Fitting a nanobody to a proteic killer suppression protein

How does a binder cover a greasy stretch of helix when charged side chains lie right beside it? The nonpolar surface needs a close fit, while any charge that loses its water needs a new partner. That was the problem posed by our target, a proteic killer suppression protein from Sphingomonadaceae, and the binder was a nanobody of 118 residues.

The target sequence: MDVGVSDKRIKLLLRTKPGDPVKGLQPEVGYSIRIRFGVLRAADSLKDVADAHPEYRVHRWQGSKVRWSIDVTGNTRLLFNYDLKAKEVTDMIYDDPH

The starting nanobody: EVQLVESGGGLVQAGGSLRLSCAASGSTGSSYGSRWYRQAPGKQRELVASISYSGRTKYVDSVKGRFTISRDNAENTLYLQMNSLKPEDTAVYYCWDFIGGENVGEYWGQGTQVTVSS

A model of the two together, with the target as the first chain:
């Protein structure tokens, strides 16, 4: 499905060669984000991602109808909007509360 | 560098069968999702079948019950078993794969021609 990114660190990550450093992201975080981005791109719906990857703990963010969360590391995540009708991800950011 | 190479295409009579293969070469990790697409002359490329990381499969309605997608993860090879072929299945077939590891990314094959004669 289409995946729209608004986070500058993720945009930089996606145009950077795998294995090269990305400002603002630890290498293991960068790799995990690449995988989750690709899994979303490969999927037909967010439900398919949730079913295939229970370890991502796909869930609505704070009860939002539109905002969703996918785990990256223990206390970090990707946040994004998901359109149920269009099957489309937009406004993806990496959220690290530290 | 990772390359995807399709094989198993050719000319077959209607009602016949073909098995397409898509082998990944180079330094590769695990597949996180694989697909077969096809493109008939003058038409847009369409999704034919997909297989998820966990092995869940999906098919376009026109091939359900006739085509089977599978993946051998040990050999990094994607398959499409095509049975009961029809002239409308005539197209160039492309594999697509999302591969992890050192060369993490999306990859396309070059395509293999399938021609089904009446």
């Amino acid at each position: 499905m289409d995946v729209g990114v608004s986070d500058k660190r993720i945009k930089l990550l996606l145009r950077t060669k795998p294995g090269d450093p990305v400002k603002g992201l630890q290498p293991e975080v960068g790799y995990s984000i690449r995988i989750r981005f690709g899994v979303l791109r490969a999927a037909d719906s967010l439900k398919d991602v949730a079913d295939a990857h229970p370890e991502y703990r796909v869930h609505r963010w704070q009860g939002s109808k539109v905002r969703w969360s996918i785990d990256v590391t223990g206390n970090t995540r990707l946040l994004f909007n998901y359109d149920l009708k269009a099957k489309e991800v937009t406004d993806m950011i990496y959220d690290d509360p530290h | 560098e990772v390359q995807l190479v399709e094989s198993g295409g050719g000319l077959v009579q209607a009602g016949g069968s073909l098995r397409l293969s898509c082998a990944a070469s180079g330094s590769t990790g695990s597949s996180y999702g694989s697909r077969w697409y096809r493109q008939a002359p003058g038409k847009q490329r369409e999704l034919v079948a997909s297989i998820s990381y966990s092995g869940r499969t999906k098919y376009v309605d026109s091939v359900k019950g006739r085509f089977t997608i599978s993946r051998d993860n040990a050999e990094n090879t994607l398959y499409l078993q095509m049975n009961s072929l029809k002239p409308e299945d005539t197209a160039v077939y492309y594999c697509w794969d999302f591969i992890g590891g050192e060369n993490v990314g999306e990859y396309w094959g070059q395509g293999t021609q399938v021609t089904v004669s009446s």

Structures and outcomes alike were computed, so every shift in binding reflects a model's judgment of the interface and none was measured. Numbering runs sequentially along each chain, with no antibody scheme.

The site was mostly helical. The target's Tyr31, Ile35, Gly38, Val39 and Ala42 formed a largely nonpolar surface, with Arg34, Arg41, Asp44 and Asp48 supplying charge nearby. Every change was made in the nanobody, and each trial was compared with the best design so far, which I'll call the parent sequence.

Trial 1. We began with Gly100Asn, which was predicted to weaken affinity greatly. In the parent, this CDR3 glycine only grazed the target's Tyr31 and Ile35; with asparagine, the nanobody could not be placed reliably. So slight a contact hardly explained the loss, but glycine permits unusual backbone angles, and the loop may have needed them.

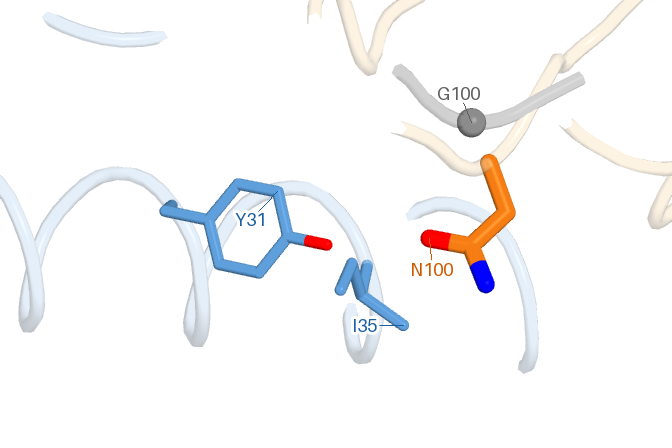
Gly100Asn near the target's Tyr31 and Ile35, with the old residue gray, the new one orange and target residues blue, as in all the close-ups. In every panel, a dashed line is a polar contact in that particular model; the text counts only contacts that most of the models share.

Trial 2. In silico, Arg56Pro + Phe98Leu lowered affinity sharply. The binder's Arg56, in CDR2, had formed salt bridges to the target's Asp48 and Asp51, despite lying near its Lys47. In CDR3, Phe98 had rested against the target's Ile35 and Gly38. Proline removed a charge and leucine a flat ring, and no convincing complex remained. Either change could have been responsible.

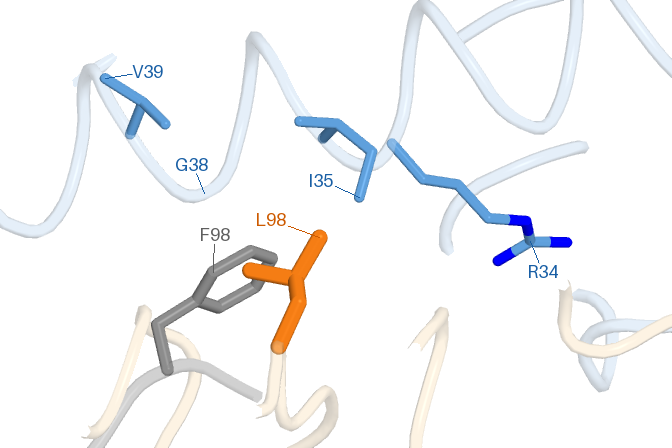
Phe98Leu beside the target's Arg34, Ile35, Gly38 and Val39.

Trial 3. Tyr32Trp + Gly101Ile on this target: a large predicted impairment. The binder's Tyr32, in CDR1, had covered the target's Ile35 and Val39, while the backbone of Gly101, in CDR3, hydrogen-bonded to the target's Tyr31. The variant found no dependable binding position. Both changes added bulk, so crowding was plausible at either site.

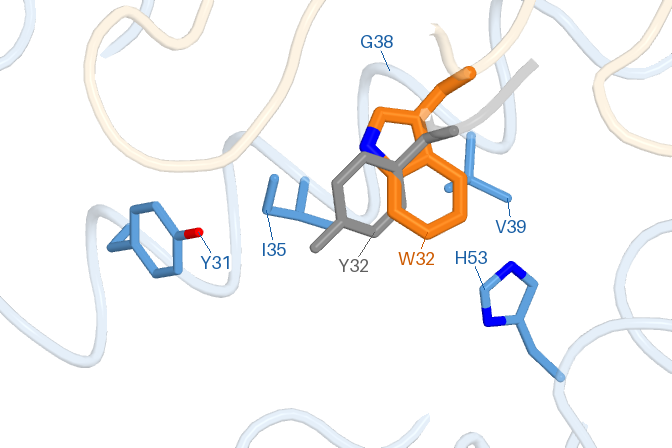
Tyr32Trp among the target's Tyr31, Ile35, Val39 and His53.

Trial 4. So here was the story with Tyr32Leu + Phe98Gln: it was modelled to bind far worse. Together, the binder's aromatic rings had lain over the target's Ile35, Gly38 and Val39. With a smaller hydrocarbon and a polar amide in their place, the arrangement became uncertain, perhaps because that nonpolar surface was poorly covered.

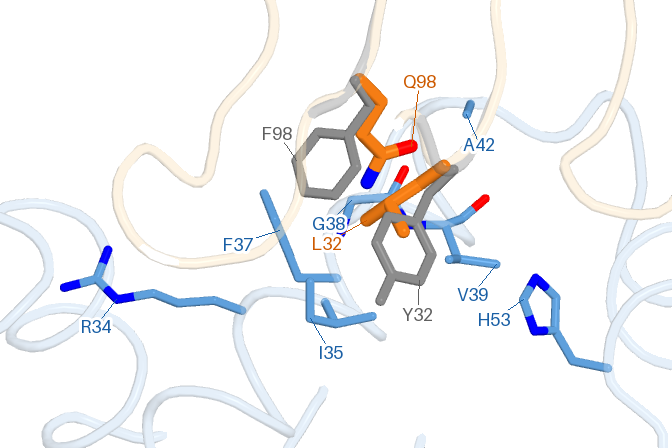
Tyr32Leu + Phe98Gln laid onto the parent's pose, near the target's Ile35, Gly38 and Val39.

Trial 5. A note on Tyr32Glu: it left predicted affinity about where it was. The glutamate gave up the target's Ile35, kept Val39 and hydrogen-bonded to His53. The nanobody shifted, bringing its Phe98 against the target's Val39 and its Val104 against Ile35. Meanwhile, the binder's Arg35 lost its hold on the target's Ala42 and approached the like-charged Arg41, and the binder's Tyr53 left the target's His53. Gains and losses apparently cancelled, and the parent sequence stayed.

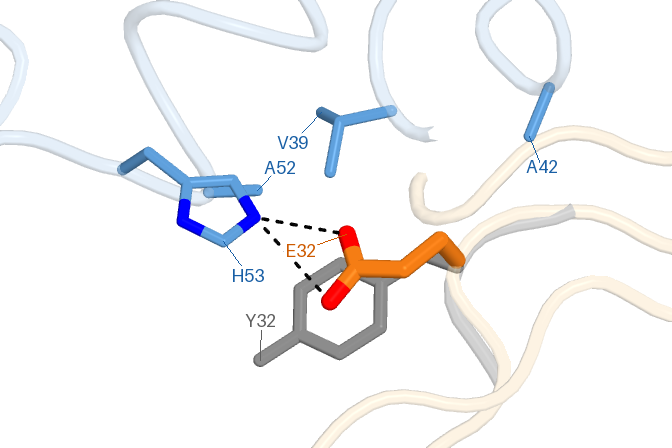
Tyr32Glu with the old binder laid onto the new pose, near the target's Val39, Ala42, Ala52 and His53.

Trial 6. By computation, Gly101Thr cut affinity severely. The glycine's backbone had hydrogen-bonded to the target's Tyr31, and with threonine no trustworthy complex emerged. This change came alone, so we can infer that a branched side chain suited the position poorly, perhaps by crowding its neighbours or reshaping the loop.

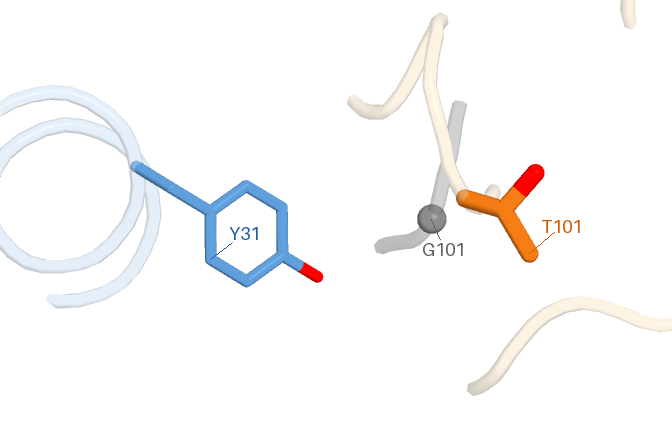
Gly101Thr laid onto the parent's pose, beside the target's Tyr31.

Trial 7. For Tyr32Phe, the prediction was a major impairment. The ring that had met the target's Ile35 and Val39 remained, and only its hydroxyl went, yet the nanobody had no clear placement. Since glutamate had been tolerated, an oxygen at the tip may have mattered. But the tyrosine showed no hydrogen bond to the target, so the contacts left this unexplained.

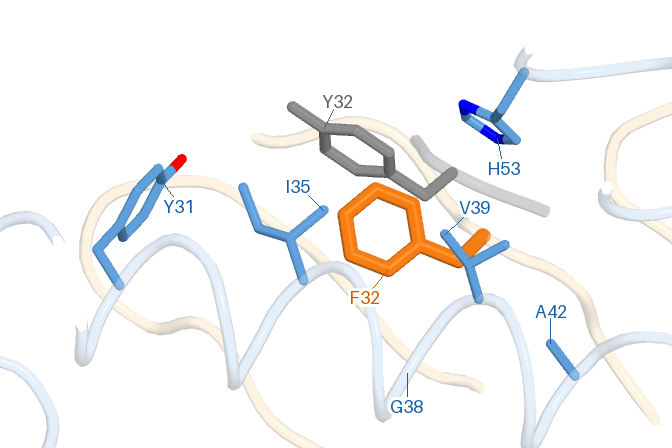
Tyr32Phe among the target's Ile35, Val39, Ala42 and His53.

Trial 8. Here was the deal with Phe98Tyr + Gly101Trp: it was expected to bind much worse. One change put a hydroxyl on the ring facing the target's Ile35 and Gly38; the other put the largest side chain where bare backbone had met its Tyr31. No reliable complex resulted. Given the threonine trial, tryptophan alone might have sufficed, so the tyrosine could not be judged.

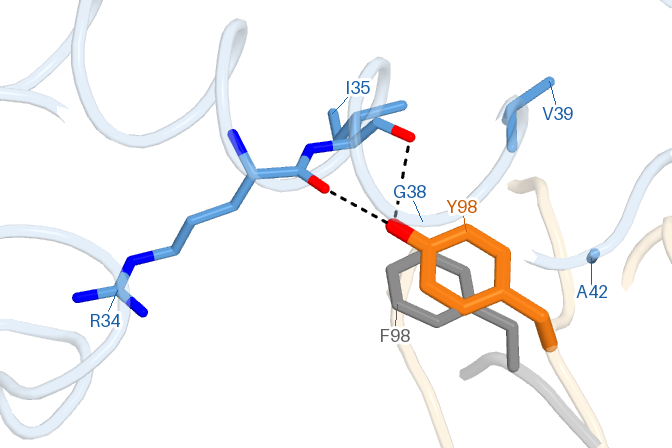
Phe98Tyr beside the target's Arg34, Ile35, Gly38, Val39 and Ala42.

Trial 9. As for Tyr53Lys + Ser54Thr, this CDR2 pair improved predicted affinity. The tyrosine had leaned on the target's His53, whereas lysine made no lasting contact. Threonine kept serine's contact with the target's Ala52 and brought an extra methyl group. Elsewhere, the binder's Arg35 gained a salt bridge to the target's Asp44, and its Trp96 settled against the target's Arg41. The benefit may therefore have been indirect, and neither change could take sole credit. Both entered the parent sequence.

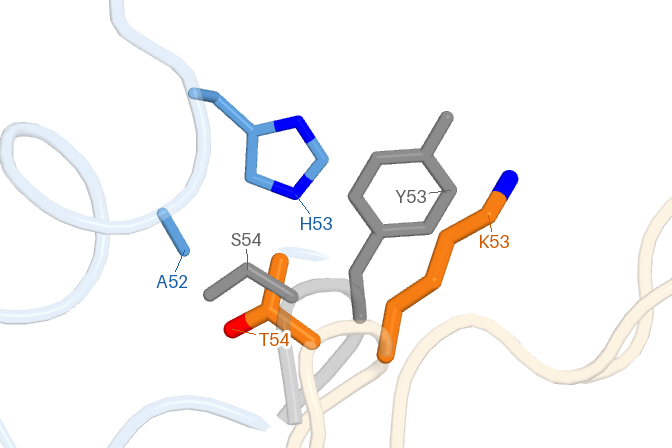
Tyr53Lys + Ser54Thr near the target's Ala52 and His53.

Trial 10. In silico, Gly101Leu lowered affinity far below that of the new parent. Where glycine's backbone had bonded to the target's Tyr31, leucine left the binding geometry unresolved. Leucine is nonpolar and branches farther out than threonine, so their shared result suggested that the trouble lay in having a side chain there at all.

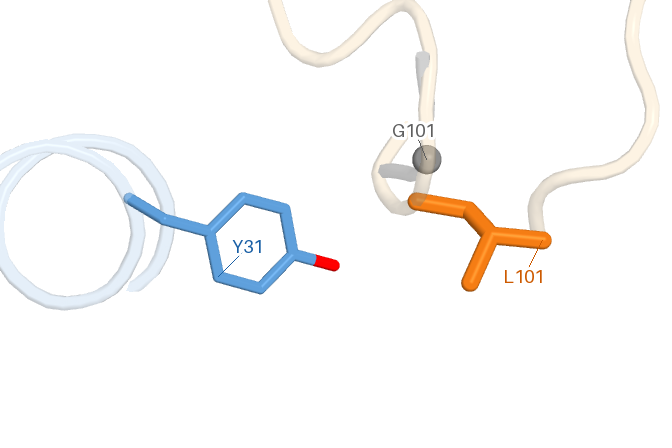
Gly101Leu beside the target's Tyr31.

Trial 11. Arg56Tyr + Trp96Leu on this target: a steep predicted loss. The binder's arginine had paired with the target's Asp48 and Asp51, and its CDR3 tryptophan had spread across the target's Arg41 and Ala42. The variant could not be positioned with confidence. Tyrosine cannot form a salt bridge and leucine offers less surface, so either could have contributed.

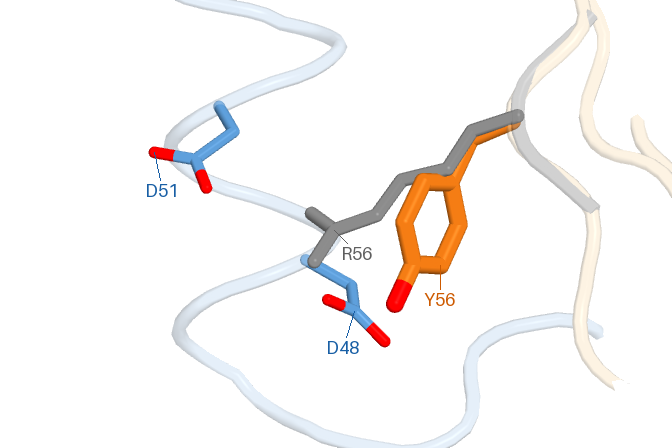
Arg56Tyr laid onto the parent's pose, near the target's Asp48 and Asp51.

Trial 12. And the Arg35Glu + Glu106Gln variant? It was modelled to bind far worse. The binder's Arg35, in CDR1, had hydrogen-bonded to the target's backbone at Arg41, Ala42 and Ala43 and paired with its Asp44. In CDR3, Glu106 had formed a salt bridge to the target's Arg41. No credible complex survived, plausibly because one attraction was reversed and the other neutralized, though their effects were not separated.

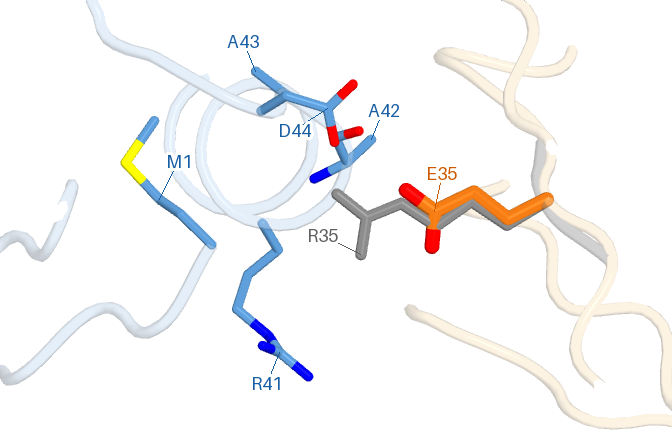
Arg35Glu laid onto the parent's pose, near the target's Arg41, Ala42, Ala43 and Asp44.

Trial 13. A word on Val104Gly: it weakened predicted affinity greatly. This CDR3 valine had nestled against the target's Pro18, Tyr31 and Arg34, and without it the nanobody's position became uncertain. Glycine removed the hydrocarbon that made those contacts and may also have loosened the loop.

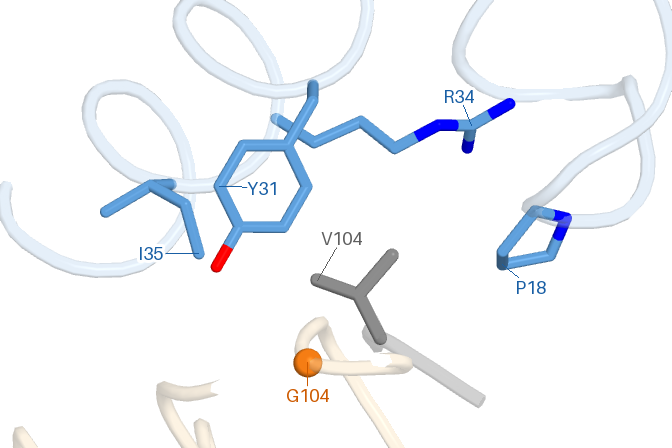
Val104Gly among the target's Pro18, Tyr31, Arg34 and Ile35.

Trial 14. In the calculation, Tyr32Arg + Lys58Glu reduced affinity drastically. Arginine brought a charge to where tyrosine had covered the target's Ile35 and Val39. In CDR2, Lys58 had lain against the target's Asp44 and paired with its Asp48, so glutamate would have faced acids. Either mismatch could explain why no well-defined complex appeared.

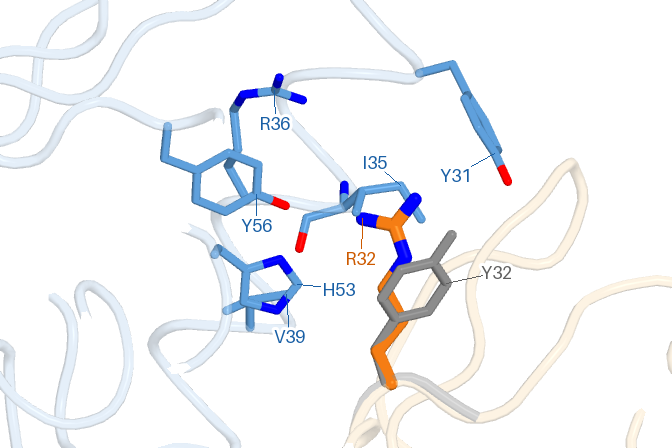
Tyr32Arg laid onto the parent's pose, near the target's Ile35, Arg36, Val39 and His53.

Trial 15. The forecast for Phe98His + Gly100Asp was a large impairment. In this parent, the binder's Phe98 touched the target's Arg34, Ile35 and Gly38, while its Gly100 just brushed the target's Tyr31 and Ile35. The variant had no secure placement. Both changes brought polar groups toward a mostly nonpolar surface, where shedding water may have gone unrewarded.

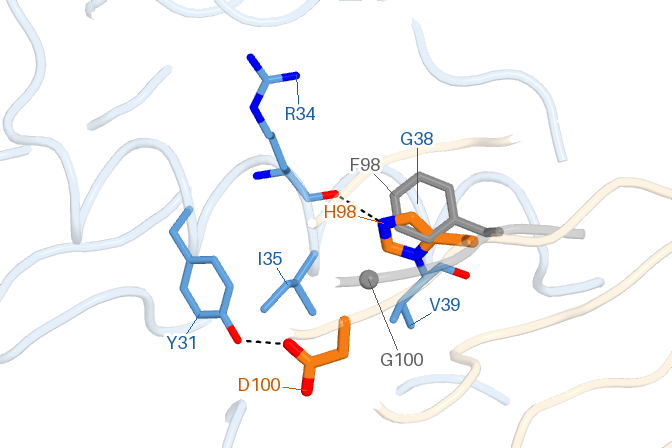
Phe98His + Gly100Asp near the target's Tyr31, Arg34, Ile35, Gly38 and Val39.

Trial 16. So here was the story with Lys58Asn: it was predicted to bind far better. The binder gave up lysine's salt bridge to the target's Asp48, but asparagine stayed against Asp44 and added a hydrogen bond to it. The binder's Arg56 also came to rest against the target's Asp48. There were costs: its Arg35 lost a backbone bond to the target's Arg41 and close contact with Ala42, and its Glu106 fitted less snugly against that arginine. A short amide apparently suited this spot better than a long, flexible cation, perhaps because the target's Asp48 already had a partner. The change joined the parent sequence.

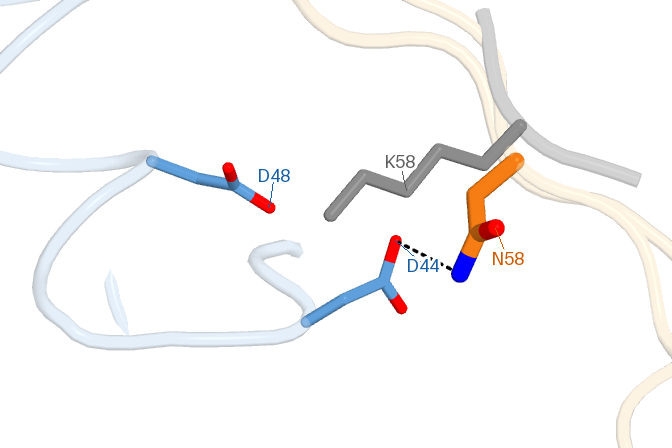
Lys58Asn beside the target's Asp44 and Asp48.

Trial 17. Turning to Ser50Lys + Gly100Pro, this pair weakened computed affinity severely. The binder's Ser50, in CDR2, had hydrogen-bonded to the target's Asp44, and lysine, though complementary in charge, may have been too long. Proline could equally have distorted CDR3 beside the target's Tyr31 and Ile35. There was no dependable structure to decide between them.

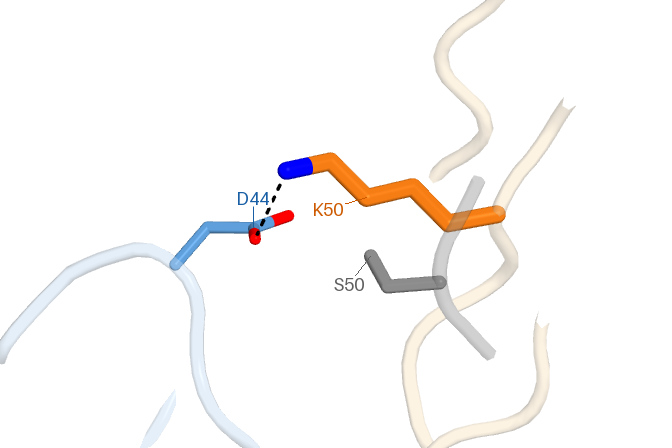
Ser50Lys beside the target's Asp44.

Trial 18. In silico, Thr54Val + Phe98Asn lowered affinity greatly, and the nanobody sat differently. Valine made no steady contact where threonine had met the target's Ala52. Asparagine left the target's Ile35 and Gly38 and merely skimmed its Val3 and Gly4. Losing the ring may have released the helix, although losing threonine's hydroxyl could also have mattered.

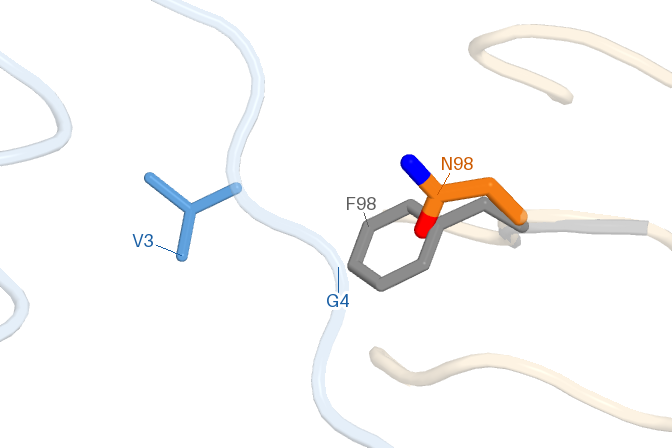
Phe98Asn with the old binder laid onto the new pose, near the target's Val3 and Gly4.

The best design overall was the one from trial 16, carrying Tyr53Lys + Ser54Thr + Lys58Asn. It was predicted to bind far better than the starting nanobody, and its interface was modelled with confidence.

The final sequence: EVQLVESGGGLVQAGGSLRLSCAASGSTGSSYGSRWYRQAPGKQRELVASISKTGRTNYVDSVKGRFTISRDNAENTLYLQMNSLKPEDTAVYYCWDFIGGENVGEYWGQGTQVTVSS

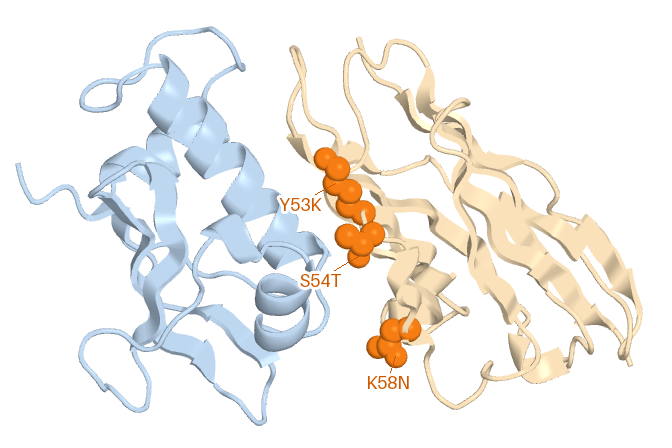
The whole final complex, with the target pale blue, the binder pale orange and the side chains of Tyr53Lys + Ser54Thr + Lys58Asn as orange spheres.

So what did this target want from a binder? Over the nonpolar surface, the predictions favored broad rings and a compact hydrocarbon: the binder's Tyr32 on the target's Ile35 and Val39, its Phe98 on Ile35 and Gly38, its Trp96 on Arg41 and Ala42, and its Val104 against Pro18, Tyr31 and Arg34. They also favored glycine at binder positions 100 and 101, the latter offering its backbone to the target's Tyr31.

Around the charges, they favored well-placed polar partners. The target's Asp44 was met by the binder's Arg35, Ser50 and Asn58, its Asp48 by Arg56, and its Arg41 by Glu106. The clearest gain came from a short, neutral hydrogen-bonding side chain at binder position 58, while Lys53 and Thr54 helped as a pair.

The predictions argued most directly against replacing either of those glycines, stripping the binder's Val104, or turning its Tyr32 into phenylalanine, although glutamate was tolerated there. With less certainty, because those changes came in pairs, they also argued against giving up the rings at binder positions 96 and 98, removing the charges at 56 and 106, or pointing acidic side chains at the target's aspartates.